# Substitutions in a minibinder against ribonuclease H

Target, ribonuclease H from Micrococcales: MTAAPGNPPAPHGLHHVELWVPVHERTLGPWGWLLGRLGYACTSTWADGSRWDLGDTYLVLESGPDVQPVPHDRVRPGVNHLAFWAGAPGDVDTLMRDAVGRGWQPLFADRYPHAGGPDHYAGYLEDGDGFEVELVAAPEVVTPRPAA

Starting binder, 94 residues: KITIEFDEDGIVEIKIELDKDGDGKEPKLEEDDDNVILTFPNGEEVEVDKDIIELELDEDGDEATLKISQEDASVLIGDLAYAADQNNLKFQLV

Backbone model:
């Protein structure tokens, strides 16, 4: 993929993810709270679903007649969890604290914030339907020091 | 009951049925100088800055309509959806 001079770069990365959930109305509160705090915009809704956009990527939360109304099982082959950029380490701390009252439970609390490794600042949450998310701190932007 | 409708102009219209009879089954709406505050039956408050919404109340005070840009609406939608679920109120997307 090569852009000619003067053309905007093509988008890259994931275009979207559809998350099929047992009951959209129940999912909308915890996920809407979280996605809104992460900077997603709810750009459309329908009877059993919603679309949440950030930049060139979007998420769909959806239930309906083809979705089996059972909890998600993270240990079956498929998606274990989704990970989101969640700001600075302090922003991650704030989200992790506030999420408890919003339908989320922390996972791996005894290893917070380095459950994913010593150089990985992140928190892990599970909703009431067994979906897991990871909130990852952005790398700090280091301004080079002027020469002494 | 809370109803969310997206229009084509990038405005989200939120209609909220309010506690009419004083029986505590719907949210109550209050305003101060800076904010609109919805208090749900379980005591949860959802607060929104007046600078980002237009508020209309119907003549009987039974229903509030909040108009908010799609860009500003996401946190409010999530907060209202969670509060409605916790209070067994219908949350309808149109």
């Amino acid at each position: 993929m090569t852009a000619a001079p003067g053309n905007p770069p093509a988008p890259h990365g994931l275009h979207h993810v559809e998350l099929w959930v047992p009951v959209h109305e129940r999912t909308l509160g915890p996920w809407g709270w979280l996605l809104g705090r992460l900077g997603y915009a709810c750009t459309s809704t329908w009877a059993d679903g919603s679309r949440w956009d950030l930049g060139d990527t979007y998420l769909v939360l959806e239930s309906g007649p083809d979705v089996q109304p059972v909890p998600h099982d993270r240990v079956r082959p498929g998606v274990n969890h989704l990970a989101f950029w969640a700001g600075a380490p302090g922003d991650v701390d704030t989200l992790m604290r506030d999420a408890v009252g919003r339908g989320w439970q922390p996972l791996f609390a005894d290893r917070y914030p380095h459950a994913g490794g010593p150089d990985h600042y992140a928190g892990y949450l599970e909703d009431g339907d067994g979906f897991e998310v990871e909130l990852v701190a952005a790398p700090e932007v280091v301004t080079p020091r002027p020469a002494a | 009951k809370i109803t969310i409708e997206f229009d084509e102009d990038g405005i989200v219209e939120i209609k909220i049925e309010l506690d009419k009879d004083g029986d505590g089954k719907e949210p109550k709406l209050e305003e101060d100088d800076d904010n609109v505050i919805l208090t749900f039956p379980n005591g949860e408050e959802v607060e929104v800055d007046k600078d980002i919404i237009e508020l209309e109340l119907d003549e009987d005070g039974d229903e509030a309509t909040l108009k908010i840009s799609q860009e500003d609406a996401s946190v409010l939608i999530g907060d209202l959806a969670y509060a409605a679920d916790q209070n067994n109120l219908k949350f309808q997307l149109v």

The target site combined a helical stretch from H24 to R37, strands carrying A41 to W46, G49 and W52, and a loop at G101 to G103. The binder laid its first helix across this surface, with strands 1 and 8 alongside. All structures and outcomes here were computed, and none was measured in an experiment.

## G78M

Binder G78, in helix 1, only grazed target L28, G29, G32 and W33. In this binder, G78M was predicted to reduce binding sharply. The mutant had no reliable docked position, probably because the two helices approached too closely to admit a methionine.

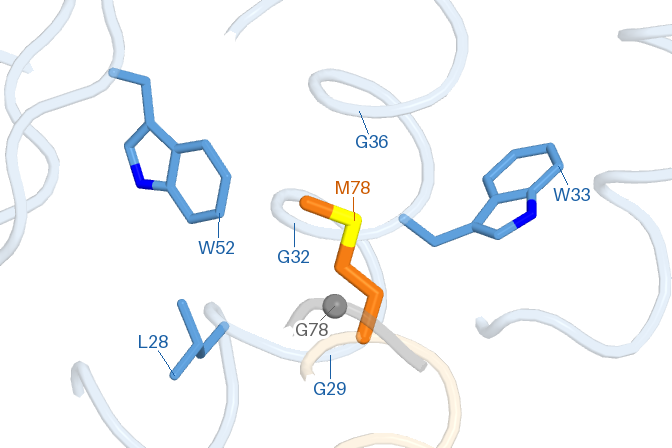
G78M near target L28, G29, G32 and W33, with the old side chain gray, the new one orange and target residues blue. Each close-up shows one of several predicted models, with close polar atoms joined by dashes; the text follows the consensus of the predictions, so the two can differ.

## D79F

The next helix residue, D79, formed a salt bridge with target R37. With D79F, the binder appeared in the model to bind far less tightly. No convincing complex emerged, leaving it unclear whether the lost charge or the added ring was responsible.

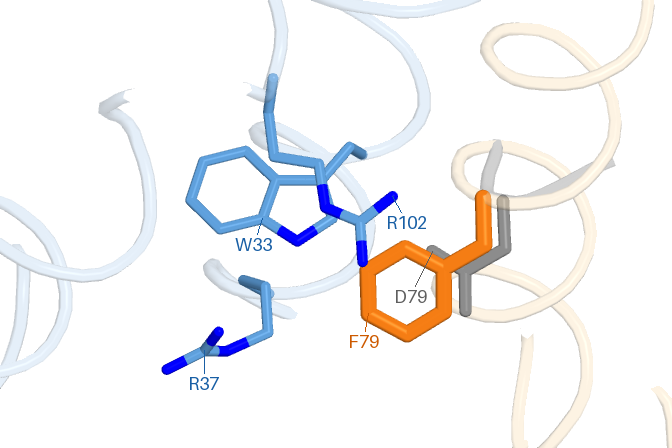
D79F with target W33, R37 and R102.

## A81L

Binder A81, in helix 1, rested against target L28. A81L was evaluated for its effect on binding, and the prediction was strongly unfavorable. The binder could not be placed with confidence. Leucine suits a hydrophobic neighbor chemically, so size was the likelier problem.

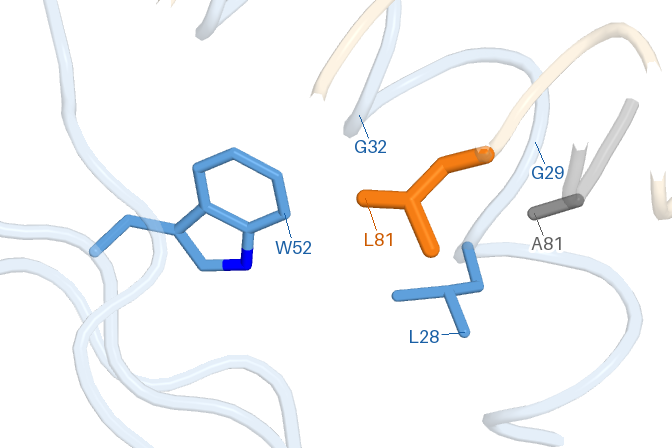
A81L beside target L28, G29, G32 and W52.

## Y82D

Y82, in helix 1, covered target G29, P30, G101 and R102 and hydrogen-bonded to the G101 backbone. Y82D reduced predicted binding, and the docking became uncertain. Glycine and proline offer good surfaces for an aromatic ring, which a short, charged aspartate presumably could not replace, even near an arginine.

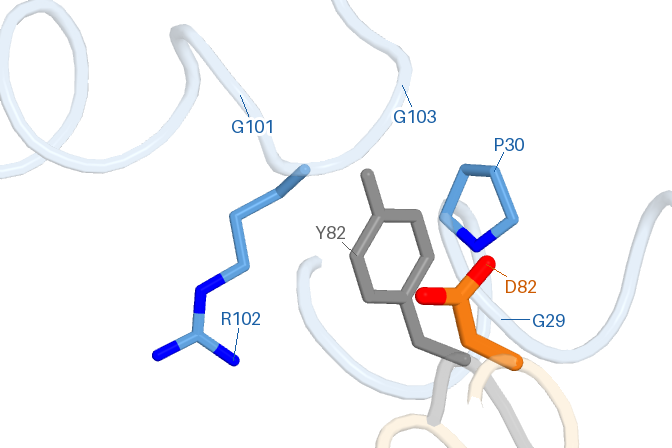
Y82D among target G29, P30 and G101 to G103.

## I77Y

I77, also in helix 1, leaned on target C42. With I77Y, the binder was expected to hold the target less tightly. No dependable binding mode was found, suggesting that a long ring with a polar tip fitted this spot less well than a compact aliphatic group.

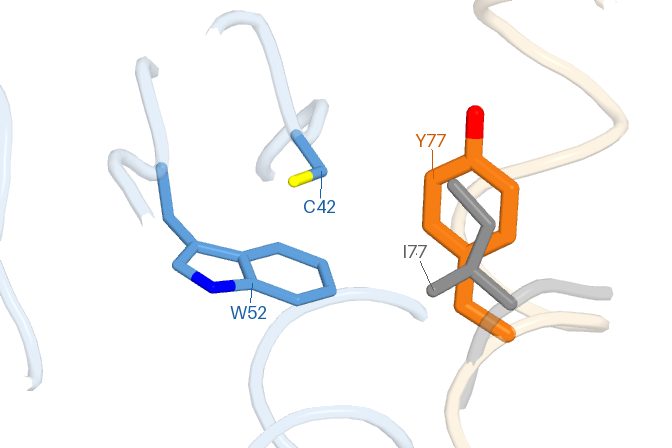
I77Y near target C42 and W52.

## S74Y

The helix residue S74 hydrogen-bonded to the backbone of target Y40 and C42 and lay against A41. The computed verdict on S74Y was strongly unfavorable, with no settled arrangement of the chains. Tyrosine kept a hydroxyl, but probably held it much too far out to reach the same backbone.

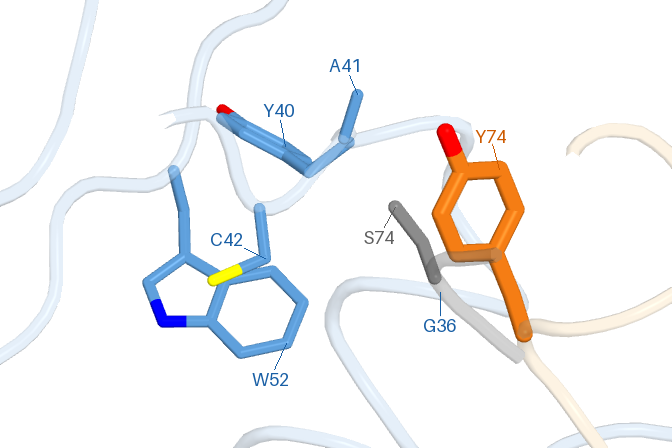
S74Y beside target G36, Y40, A41 and C42.

## D79Y

Tyrosine replaced the helix aspartate that paired with target R37. In this binder, D79Y left predicted binding about the same, and it was not kept. The ring settled against target W33 and R102, perhaps compensating for the salt bridge. Neither lost charge nor ring size alone could therefore explain D79F, and the contacts did not reveal why a hydroxyl made such a difference.

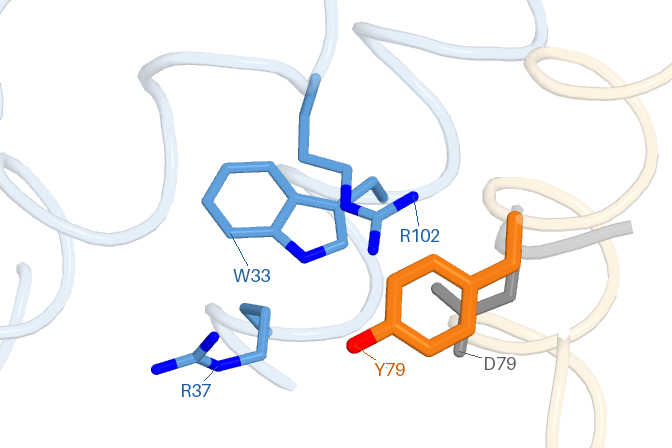
D79Y with target W33, R37 and R102.

## S74M

Methionine replaced the helix serine that bonded to the backbone of target Y40 and C42. With S74M, the modelled binder bound far less tightly and lacked a trustworthy placement. A flexible chain did no better than a ring, suggesting a need for small size, a close hydroxyl, or both.

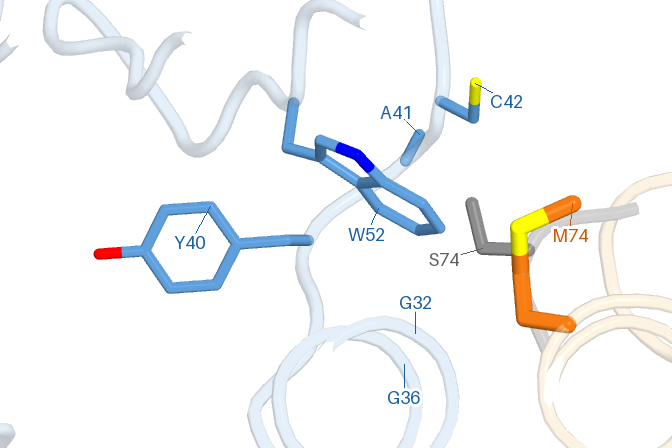
S74M near target G36, Y40, A41 and C42.

## G78Y

Tyrosine went in at binder G78, which had skimmed target L28, G29, G32 and W33. The predicted effect of G78Y on binding was highly unfavorable. As with methionine, no credible complex formed. The glycine's faint contacts probably reflected a close approach of backbones with little room to spare.

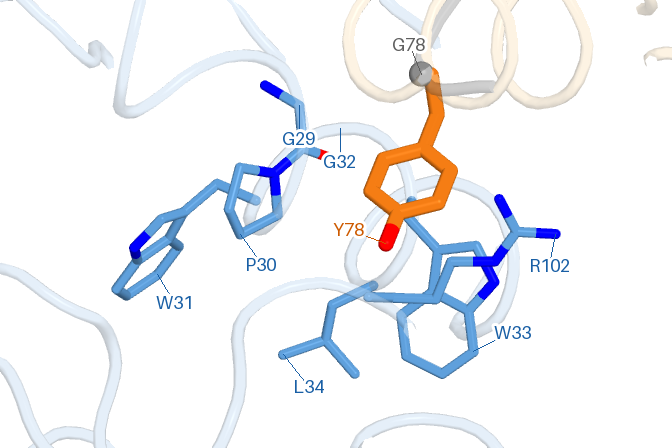
G78Y laid onto the earlier design's pose, with target G29 to L34 and R102.

## V75W

Binder V75, in helix 1, sat against target G36. In this binder, V75W was predicted to weaken binding. The complex still formed, but tryptophan only brushed G36. The larger side chain apparently gave up valine's snug fit without finding another partner.

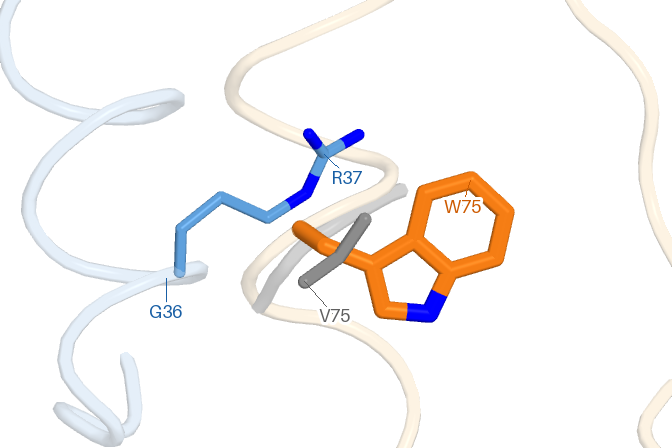
V75W beside target G36 and R37.

## A81Y

Tyrosine replaced the helix alanine that touched target L28. With A81Y, the binder was computed to bind much less tightly, and its position was unresolved. Together with A81L, this suggested a space too shallow for bulky groups, whether aliphatic or aromatic.

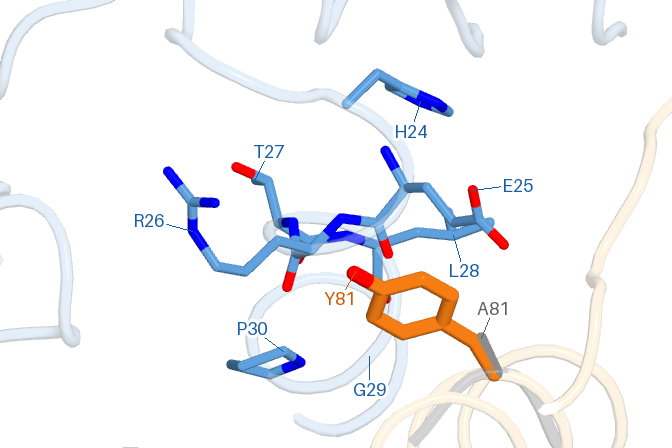
A81Y laid onto the earlier design's pose, with target H24 to P30.

## F6V

Binder F6, in strand 1, lay across target C42, T43 and T45. F6V was assessed for its effect on binding, and the prediction was strongly favorable, making this mutant the best design so far.

Valine itself touched only target T43, but binder I77 gained contact with target W52, and binder V94 formed a backbone hydrogen bond to target T45. Removing the ring probably let the binder settle closer to the target's strands, and valine's preference for strand geometry may have helped.

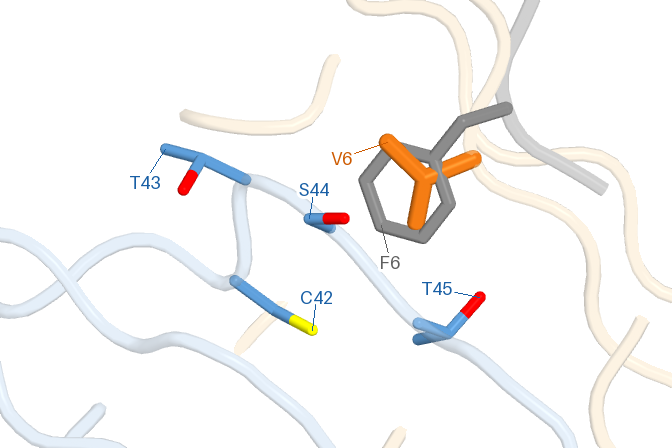
F6V against target C42 to T45.

## G78F

On the F6V background, phenylalanine replaced the helix glycine that lightly touched target L28, G29, G32 and W33. In this binder, G78F greatly reduced predicted binding relative to the best design so far, and it was dropped. Again there was no reliable docking, consistent with the crowding inferred for methionine and tyrosine.

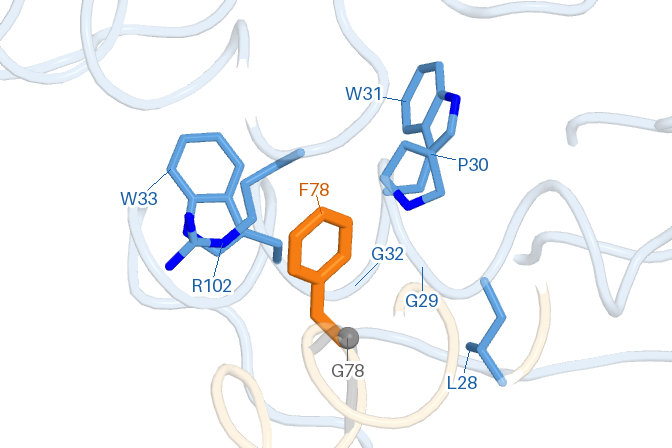
G78F laid onto the earlier design's pose, with target L28 to W33 and R102.

## E71Q

Binder E71, in helix 1, had no persistent contact with the target. With E71Q added to F6V, the binder appeared in the model to bind more tightly, and both substitutions were carried forward. Glutamine made only glancing contact with target A41, too little to explain the gain. Removing a charge at the interface rim may have made the approach easier.

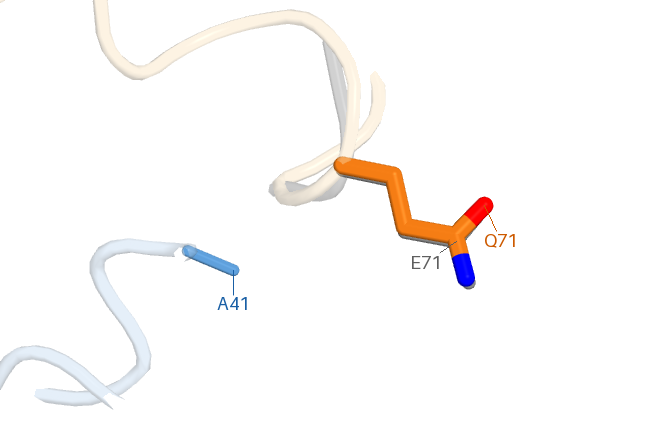
E71Q near target A41.

## L93T

Binder L93, in strand 8, made contact with target L28 and T45. The computed effect of L93T on binding by F6V/E71Q was favorable, and the substitution was kept.

Threonine nestled against target H24 and T45 and hydrogen-bonded to the backbone of W46 and G49. Binder I4 also reached target T45, and binder V6 added target C42 and S44, although binder S74 lost its bond to the C42 backbone. A short polar side chain probably satisfied backbone groups that leucine could not, while letting strand 1 draw closer.

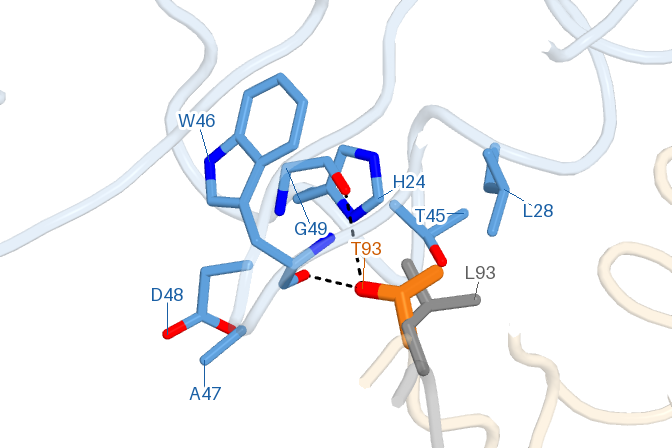
L93T with target H24, L28 and T45 to G49.

## The resulting design

The best design overall was F6V/E71Q/L93T: KITIEVDEDGIVEIKIELDKDGDGKEPKLEEDDDNVILTFPNGEEVEVDKDIIELELDEDGDEATLKISQQDASVLIGDLAYAADQNNLKFQTV

Its predicted binding was far better than that of the start, and its interface was modelled with confidence. Binder D79 now paired with target R102 instead of R37, and binder K90 formed a salt bridge with target E25.

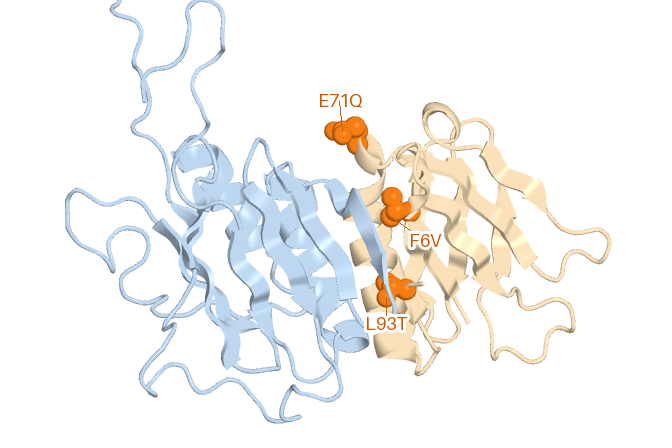
The final complex, with the target pale blue, the binder pale orange and the side chains at positions 6, 71 and 93 as orange spheres.

## What this target wants from a binder

The predictions favored a helix with a low-profile face: glycine at binder position 78 against the target's helix, alanine at 81 against target L28, and serine at 74 bonding to the target Y40 backbone. Around these, they favored compact hydrophobic groups at 75 and 77, over target G36 and C42/W52 respectively, and tyrosine at 82 across target G29, P30 and the G101 to G103 loop. Position 79 accepted aspartate or tyrosine but not phenylalanine, and glutamine was preferred to glutamate at 71.

Along the target's strands, the predictions favored short, branched side chains: valine at binder position 6 and threonine at 93, whose hydroxyl could reach exposed backbone. Binder V6 and V94 made backbone hydrogen bonds to target T45, and binder F91 did the same with target E25 while covering L28, though 91 and 94 were never varied.

The main thing to avoid was added bulk at binder positions 74, 78 and 81, with milder predicted penalties for large rings at 75 and 77 or aspartate at 82. The largest predicted gain came from making a side chain smaller.